# Ranking nanobody variants against a DUSAM domain-containing protein

The target was a DUSAM domain-containing protein from Cystobacterineae.

Target sequence: MADELEWEPVRALARRVREGERLTLTAEVREMLERTAPEVGIGKADAAAALATAEKAEALLLECARRIKEGSDRIVDALYRAKRHRKAGDFDSARQEMREVLAIEVVPLYREIAEGQLEDMAEEP

Starting nanobody: QLQLVESGGGLVQAGGSMRLSCAASRNLDLLTMGWHRQAPGKQRELVAKIRVRKATYADSVKGRFTISRDNTKNTVYLQMNSLKVEDTAVYYCAASDLLTKEEYWGQGTQVTVSS

Predicted structure:
């Protein structure tokens, strides 16, 4: 099945930059960042402004990668804790785990997961 | 580490309905689930997918097919209505991990639509 989101290129390039490689703002890198920015909750105008220089583009790349990593860790941990709460019969705490994600999460995919969990849990005690 | 098992295929007359099922060996929380099909001599094509609660359809089936999921049974369904002869294909259940993008595929189930 084809993936809708293609974030490995962003993660790989960010890793190279963190290891000391200078970002070269090629057409391919520009296109990747323009596509990825809205996928991680960064508006079109902010992305365009960041692509004005290689230095700002590097910061945009690192911010995209940060949001992907931190959001992934956050939702995985919250799902784990929510599952434990439900197993213990504490459905209010399980719902609260998802609400706490939504209070700080900006990445649309991770928000969508948390919202779906809350909708599924709405019929539980 | 994820197994997918399709069922529900078979022979149906044009204009009829059929429901395909796909049972997963683990919960669906972090999976995009979908259906693909491959007619003889053609490339495999996406039919429908569901990410969390958002369903997406190929233009050729929109309005006729509905994808749904039952998380309590770890099962995804494809309801196929107003079937046409051109819907004849092997239908494959597929899953993608939302975070790692690892892909998993079922063995496929034949759907044959006769006129």
């Amino acid at each position: 099945m084809a993936d809708e989101l293609e974030w490995e290129p962003v993660r790989a390039l960010a890793r190279r930059v963190r290891e000391g490689e200078r970002l070269t703002l090629t057409a391919e890198v520009r296109e990747m960042l323009e596509r990825t920015a809205p996928e991680v909750g960064i508006g079109k105008a902010d992305a365009a402004a960041a692509l004005a220089t290689a230095e700002k583009a590097e910061a945009l790349l690192l911010e995209c990668a940060r949001r992907i990593k931190e959001g992934s860790d956050r939702i995985v941990d919250a799902l784990y804790r929510a599952k434990r709460h439900r197993k213990a019969g504490d459905f209010d705490s399980a719902r609260q785990e998802m609400r706490e994600v939504l209070a700080i999460e900006v990445v649309p995919l991770y928000r969508e997961i948390a919202e779906g969990q809350l909708e599924d849990m709405a019929e539980e005690p | 580490q994820l197994q997918l098992v399709e069922s529900g295929g078979g022979l149906v007359q044009a204009g009829g309905s059929m429901r395909l099922s796909c049972a997963a060996s683990r919960n669906l929380d972090l999976l995009t689930m979908g259906w693909h099909r491959q007619a003889p001599g053609k490339q495999r094509e996406l039919v429908a997918k569901i990410r969390v609660r958002k369903a997406t359809y190929a233009d050729s089936v929109k309005g006729r097919f509905t994808i749904s999921r039952d998380n309590t049974k770890n099962t995804v369904y494809l309801q196929m209505n107003s079937l046409k002869v051109e819907d004849t294909a092997v239908y494959y259940c597929a899953a993608s991990d939302l975070l790692t993008k690892e892909e998993y595929w079922g063995q496929g189930t034949q759907v044959t639509v006769s006129s």

None of these nanobodies was made or assayed, so every structure and binding effect below is a prediction.

## Leu99 to Phe

The first candidate changed the binder's Leu99 (numbered sequentially along the chain) to Phe. This CDR3 leucine rested against target Tyr110. The mutation was predicted to leave the stability of the complex about the same. Phe99 met the same tyrosine, suggesting that either hydrophobic side chain could cover it.

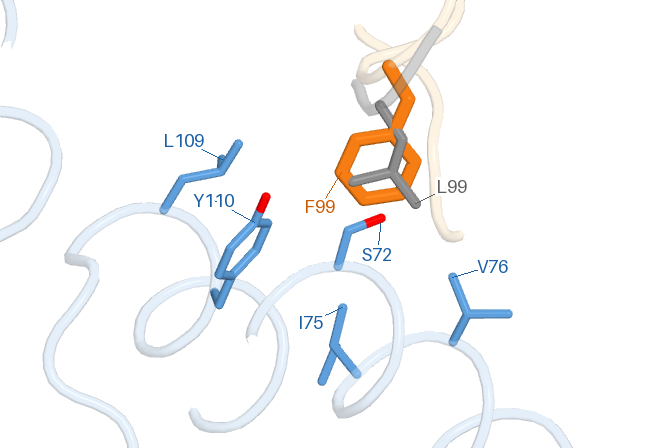
Leu99 to Phe, with the old side chain in gray, the new one in orange and target residues, including Val76, Leu109 and Tyr110, in blue. Each close-up shows one of several predicted models, with close polar atoms joined by dashes; only those that persist from model to model count as bonds in the text.

## Glu103 to Leu

Glu103 in CDR3, which only grazed target Met1 and Ala2, became Leu. Predicted stability hardly moved. Leu103 found no lasting partner, and the glutamate's charge had probably contributed little.

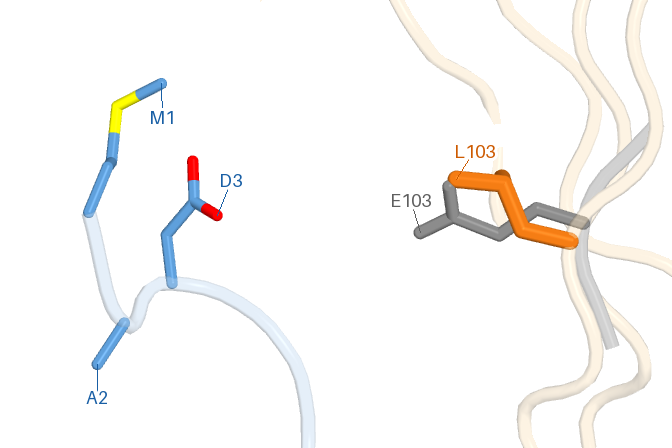
Glu103 to Leu beside target Met1, Ala2 and Asp3.

## Arg51 to Lys

Arg51 in CDR2 lay against target Leu109 and formed a salt bridge with Glu112. Changing it to Lys was predicted to neither stabilize nor destabilize the complex. Lys51 merely brushed target Asp3, while binder Ser96 picked up contact with target Met1. The original salt bridge thus seemed dispensable, at least with a long, positive side chain still present.

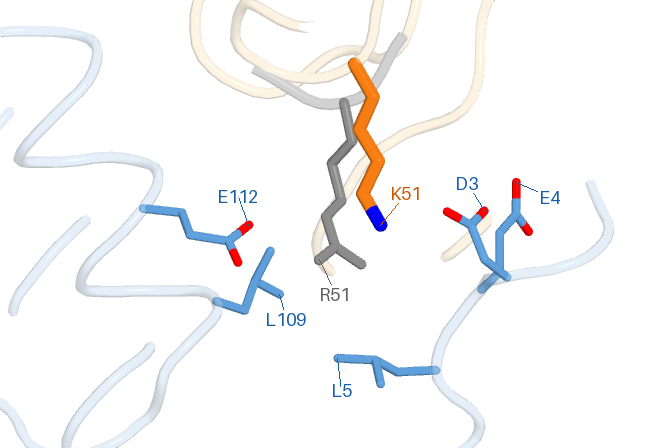
Arg51 to Lys with target Asp3, Glu4, Leu5, Leu109 and Glu112.

## Met33 to Leu

In CDR1, Met33 had no persistent contact with the target and was mutated to Leu. The modelled complex was about as stable as before. Leu33 made only glancing contact with target Met1, and its similar size and hydrophobicity probably made it an easy fit.

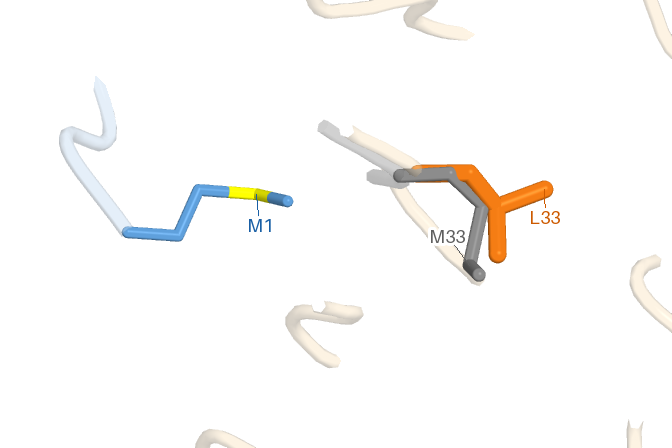
Met33 to Leu near target Met1.

## Leu30 to Trp

Leu30 in CDR1 sat against the hydrophobic helix residues Leu79 and Ile113 of the target. Mutating it to Trp was predicted to destabilize the complex severely. No reliable bound arrangement emerged, so the new contacts were unknown. A reasonable guess is that the indole was too bulky for a patch that accommodated leucine.

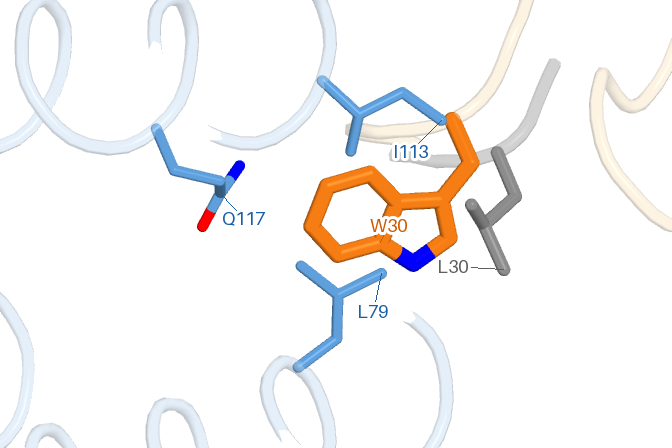
Leu30 to Trp with target Leu79, Ile113 and Gln117.

## Met33 to Trp

This candidate changed binder Met33, which lacked a steady target partner, to Trp. The prediction was a less stable complex, and the nanobody could not be placed with confidence. Since Leu had been tolerated, the larger ring may have crowded the nanobody's own interior and disturbed its binding loops.

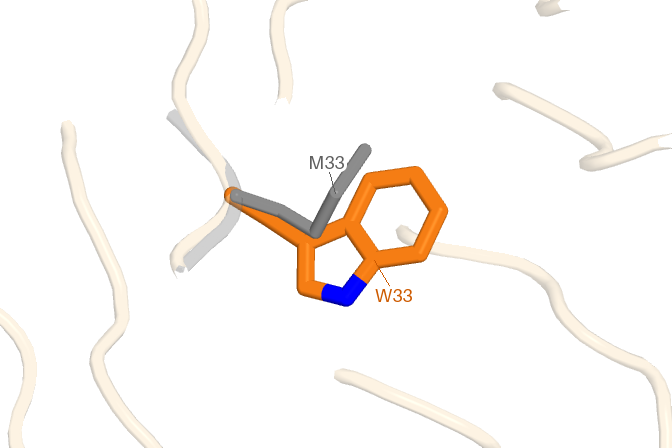
Met33 to Trp, with no target residue close enough to draw.

## Glu103 to Pro

Binder Glu103, in faint contact with target Met1 and Ala2, was changed to Pro. This made no appreciable difference to computed stability. Pro103 did not engage the target, and the position apparently tolerated both a lost charge and a more restricted backbone.

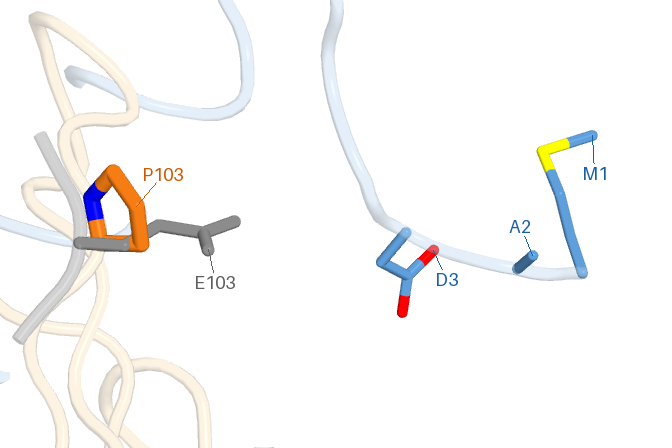
Glu103 to Pro near target Met1, Ala2 and Asp3.

## Glu103 to Asp

Glu103 to Asp shortened the binder side chain that skimmed target Met1 and Ala2 while keeping its charge. Stability was predicted to stay level. Asp103 leaned on target Met1 and hydrogen-bonded to its backbone, and binder Lys54 gained a salt bridge to target Glu112. The extra contacts brought no evident benefit, perhaps because polar groups must give up water to pair.

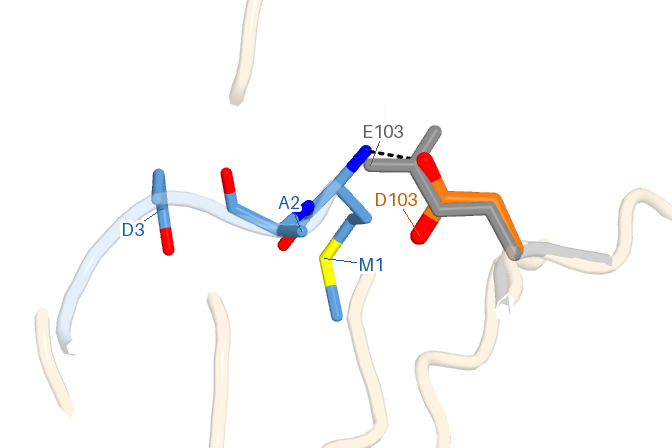
Glu103 to Asp alongside target Met1, Ala2 and Asp3.

## Ala95 to Val

Ala95, near the start of CDR3 and without a consistent target contact, became Val. The mutation was predicted to destabilize the complex. The bound geometry was uncertain, leaving no contacts to explain why, though a branched side chain might have crowded the base of the loop.

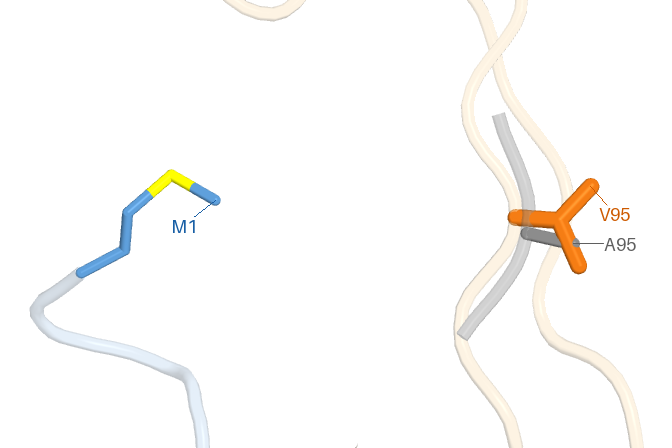
Ala95 to Val with target Met1.

## Ala94 to His

Its CDR3 neighbor Ala94, which lightly touched target Met1, was replaced with His. The predicted effect on stability was negligible. His94 made no sustained target contact, so the ring presumably found room without adding to the interface. The starting design remained the current lead.

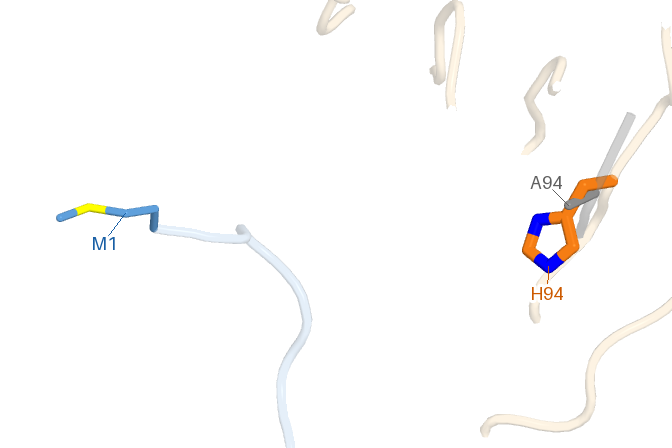
Ala94 to His beside target Met1.

## Lys101 to Asn

Lys101 in CDR3 made only marginal contact with Asp3 and Leu5 in the target's N-terminal loop. Replacing it with Asn was predicted to stabilize the complex, and this candidate became the current lead. Asn101 hydrogen-bonded to the backbone of target Leu5. Loops often leave backbone groups available for pairing, and a short amide probably met this one at less cost in flexibility than a long lysine could.

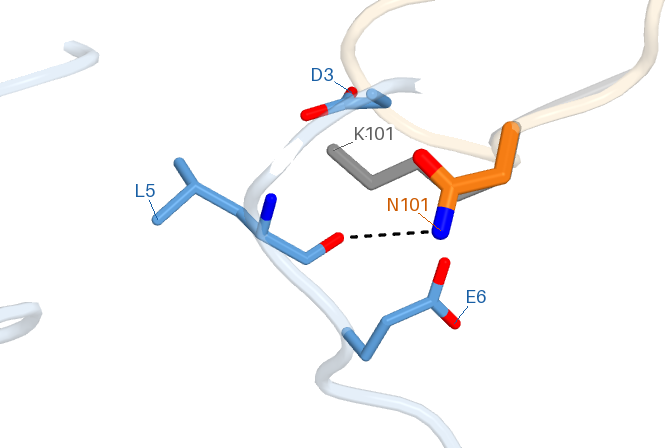
Lys101 to Asn with target Asp3, Leu5 and Glu6.

## Val52 to Thr

With Asn101 in place, Val52 in CDR2 was changed to Thr. The valine nestled against Glu112 and Ile113 on a target helix. The complex was predicted to be about as stable as the current lead's. Thr52 kept that packing and added a hydrogen bond to target Glu112, suggesting that the branched shape shared by Val and Thr mattered more than the hydroxyl.

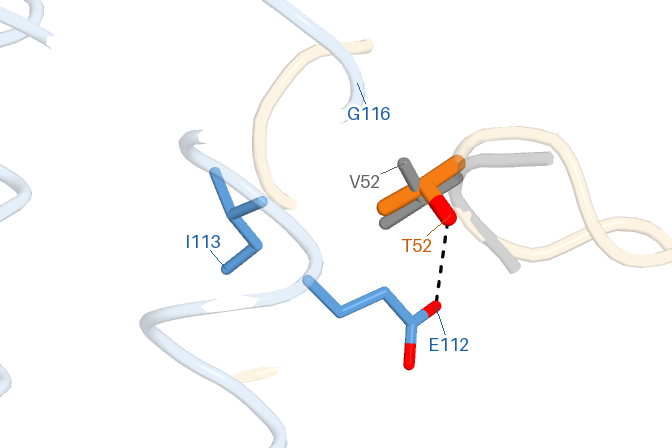
Val52 to Thr beside target Glu112, Ile113 and Gly116.

## Arg53 to Lys

In the current lead, Arg53 of CDR2 lay along target Gly116 and Glu119 and formed salt bridges with Glu119 and Asp120. Its mutation to Lys was predicted to stabilize the complex and was carried forward with Asn101. Lys53 retained the packing at target Gly116 and the bridge to Asp120, but not the bridge to Glu119. The contacts alone did not explain the gain, although lysine's compact charged tip may have suited this acidic stretch of helix better.

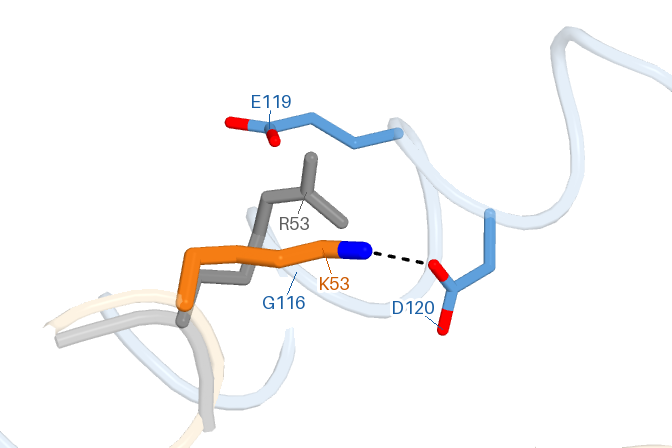
Arg53 to Lys with target Gly116, Glu119 and Asp120.

## Val52 to Gly

Val52 to Gly removed the binder side chain that covered target Glu112 and Ile113. A large destabilization was predicted relative to the current lead. Gly52 had no steady hold on the target. Binder Lys53 shifted its packing from target Gly116 to Asp120, and binder Thr32 lost contact with target Met1. Losing the valine likely left a gap against the helix and loosened CDR2.

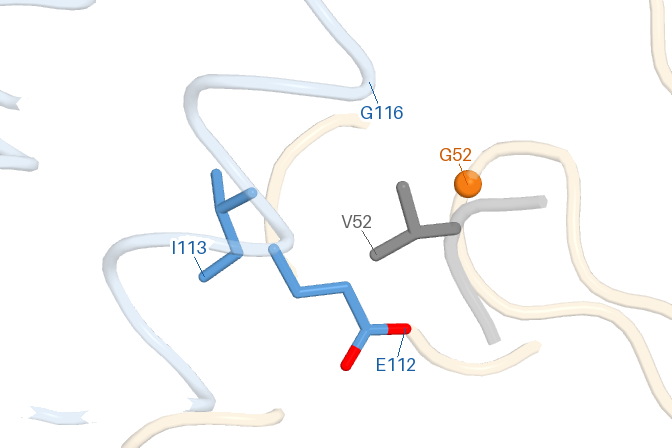
Val52 to Gly near target Glu112, Ile113 and Gly116.

## Arg51 to Asn

Binder Arg51, still touching target Leu109 and paired with Glu112, was changed to Asn. This was predicted to destabilize the complex greatly, and no trustworthy binding mode was found. Lys had been tolerated in the starting design without the Glu112 bridge, so the likelier problem was the loss of length, positive charge or both beside an acidic surface.

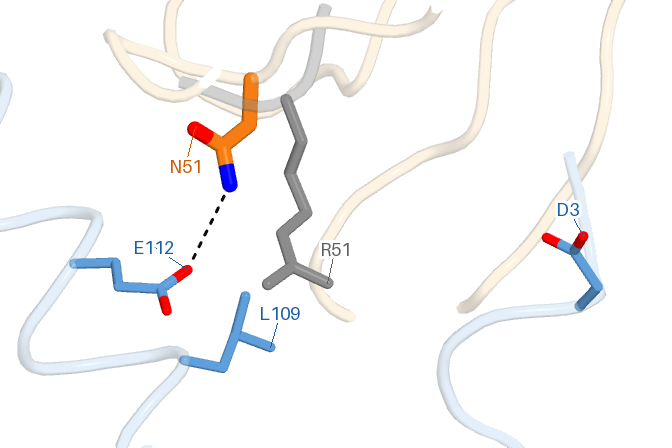
Arg51 to Asn with target Asp3, Leu109 and Glu112.

## Val52 to His

Here His replaced binder Val52, which sat against target Glu112 and Ile113. The complex was predicted to lose stability. His52 contacted target Ile113 and Gly116, while binder Lys53 lost both its Gly116 contact and its salt bridge to target Asp120. Unlike the valine-sized Thr, the ring appeared to displace its neighbor.

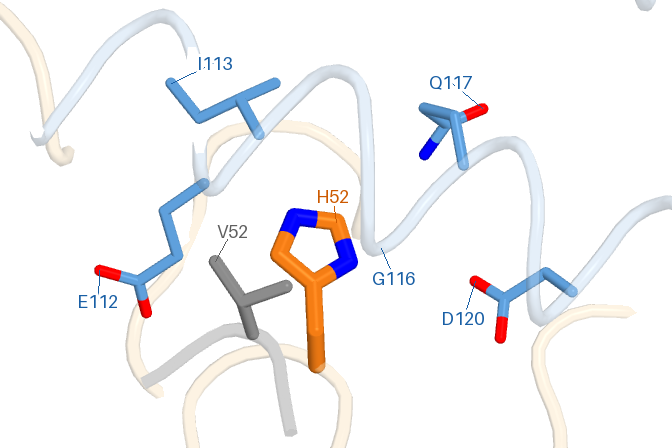
Val52 to His among target Glu112, Ile113, Gly116, Gln117 and Asp120.

## Leu28 to Ile

Leu28 in CDR1, which had no regular contact with the target, became Ile. The mutation was predicted to stabilize the complex, making this candidate the current lead. Ile28 did not engage the target either, and binder Asn71 lost its hydrogen bond to target Asp120. The contacts therefore offered no explanation, though Ile may have subtly changed how CDR1 presented Asp29 and Leu30.

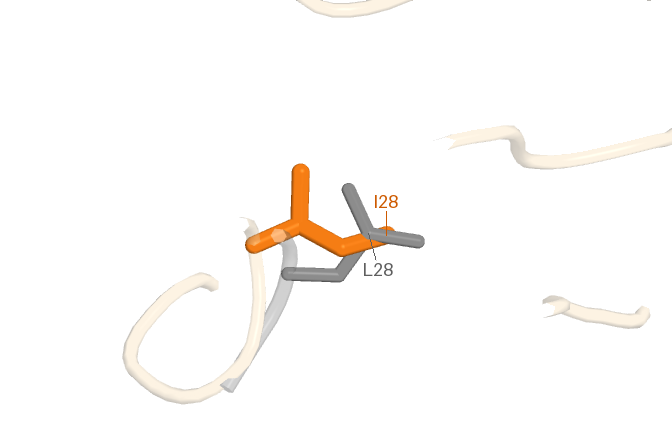
Leu28 to Ile, with no target residue near enough to show.

## Leu28 to Ile, Arg53 to Lys and Lys101 to Asn together

The best candidate overall carried these three mutations. Its complex was predicted to be far more stable than the starting one, and its interface was modelled with confidence.

Final nanobody: QLQLVESGGGLVQAGGSMRLSCAASRNIDLLTMGWHRQAPGKQRELVAKIRVKKATYADSVKGRFTISRDNTKNTVYLQMNSLKVEDTAVYYCAASDLLTNEEYWGQGTQVTVSS

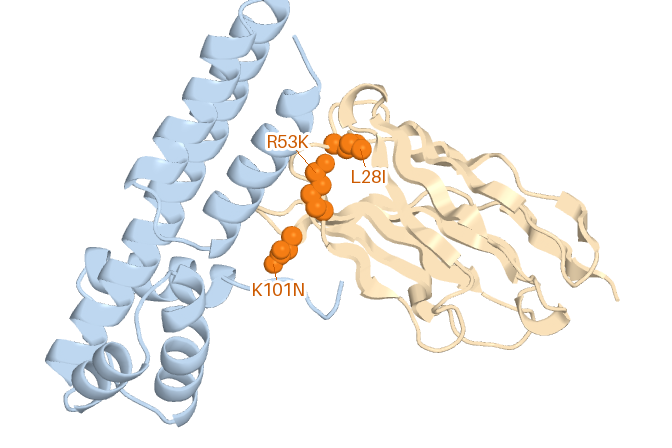
The whole final complex, with the target in pale blue, the binder in pale orange and the mutated side chains Ile28, Lys53 and Asn101 as orange spheres.

The predictions favored a binder that covered the target's hydrophobic helix residues with moderately sized nonpolar side chains. Binder Leu30 met target Leu79 and Ile113, binder Leu98 met Leu109 and Ile113, and binder Leu99 met Tyr110, where Phe also served. Alongside them, binder Asp29 hydrogen-bonded to target Gln117, and the Leu99 backbone to target Arg11.

Along the acidic helix from target Glu112 to Asp120, the preferred CDR2 had a long, positive residue at 51, a small branched one such as Val or Thr at 52, and Lys at 53. At the target's N-terminal loop, the predictions favored Asn at binder position 101, which in the final model hydrogen-bonded to target Glu6 and the Leu5 backbone. Binder Lys49 paired with target Asp3 in that model, while binder position 103 had accepted varied side chains. Away from direct contact, Ile was preferred to Leu at binder position 28.

The binder changes to avoid, according to these predictions, were Trp at 30 or 33, Val at 95, a short neutral residue such as Asn at 51, and either removing the side chain at 52 or enlarging it to His.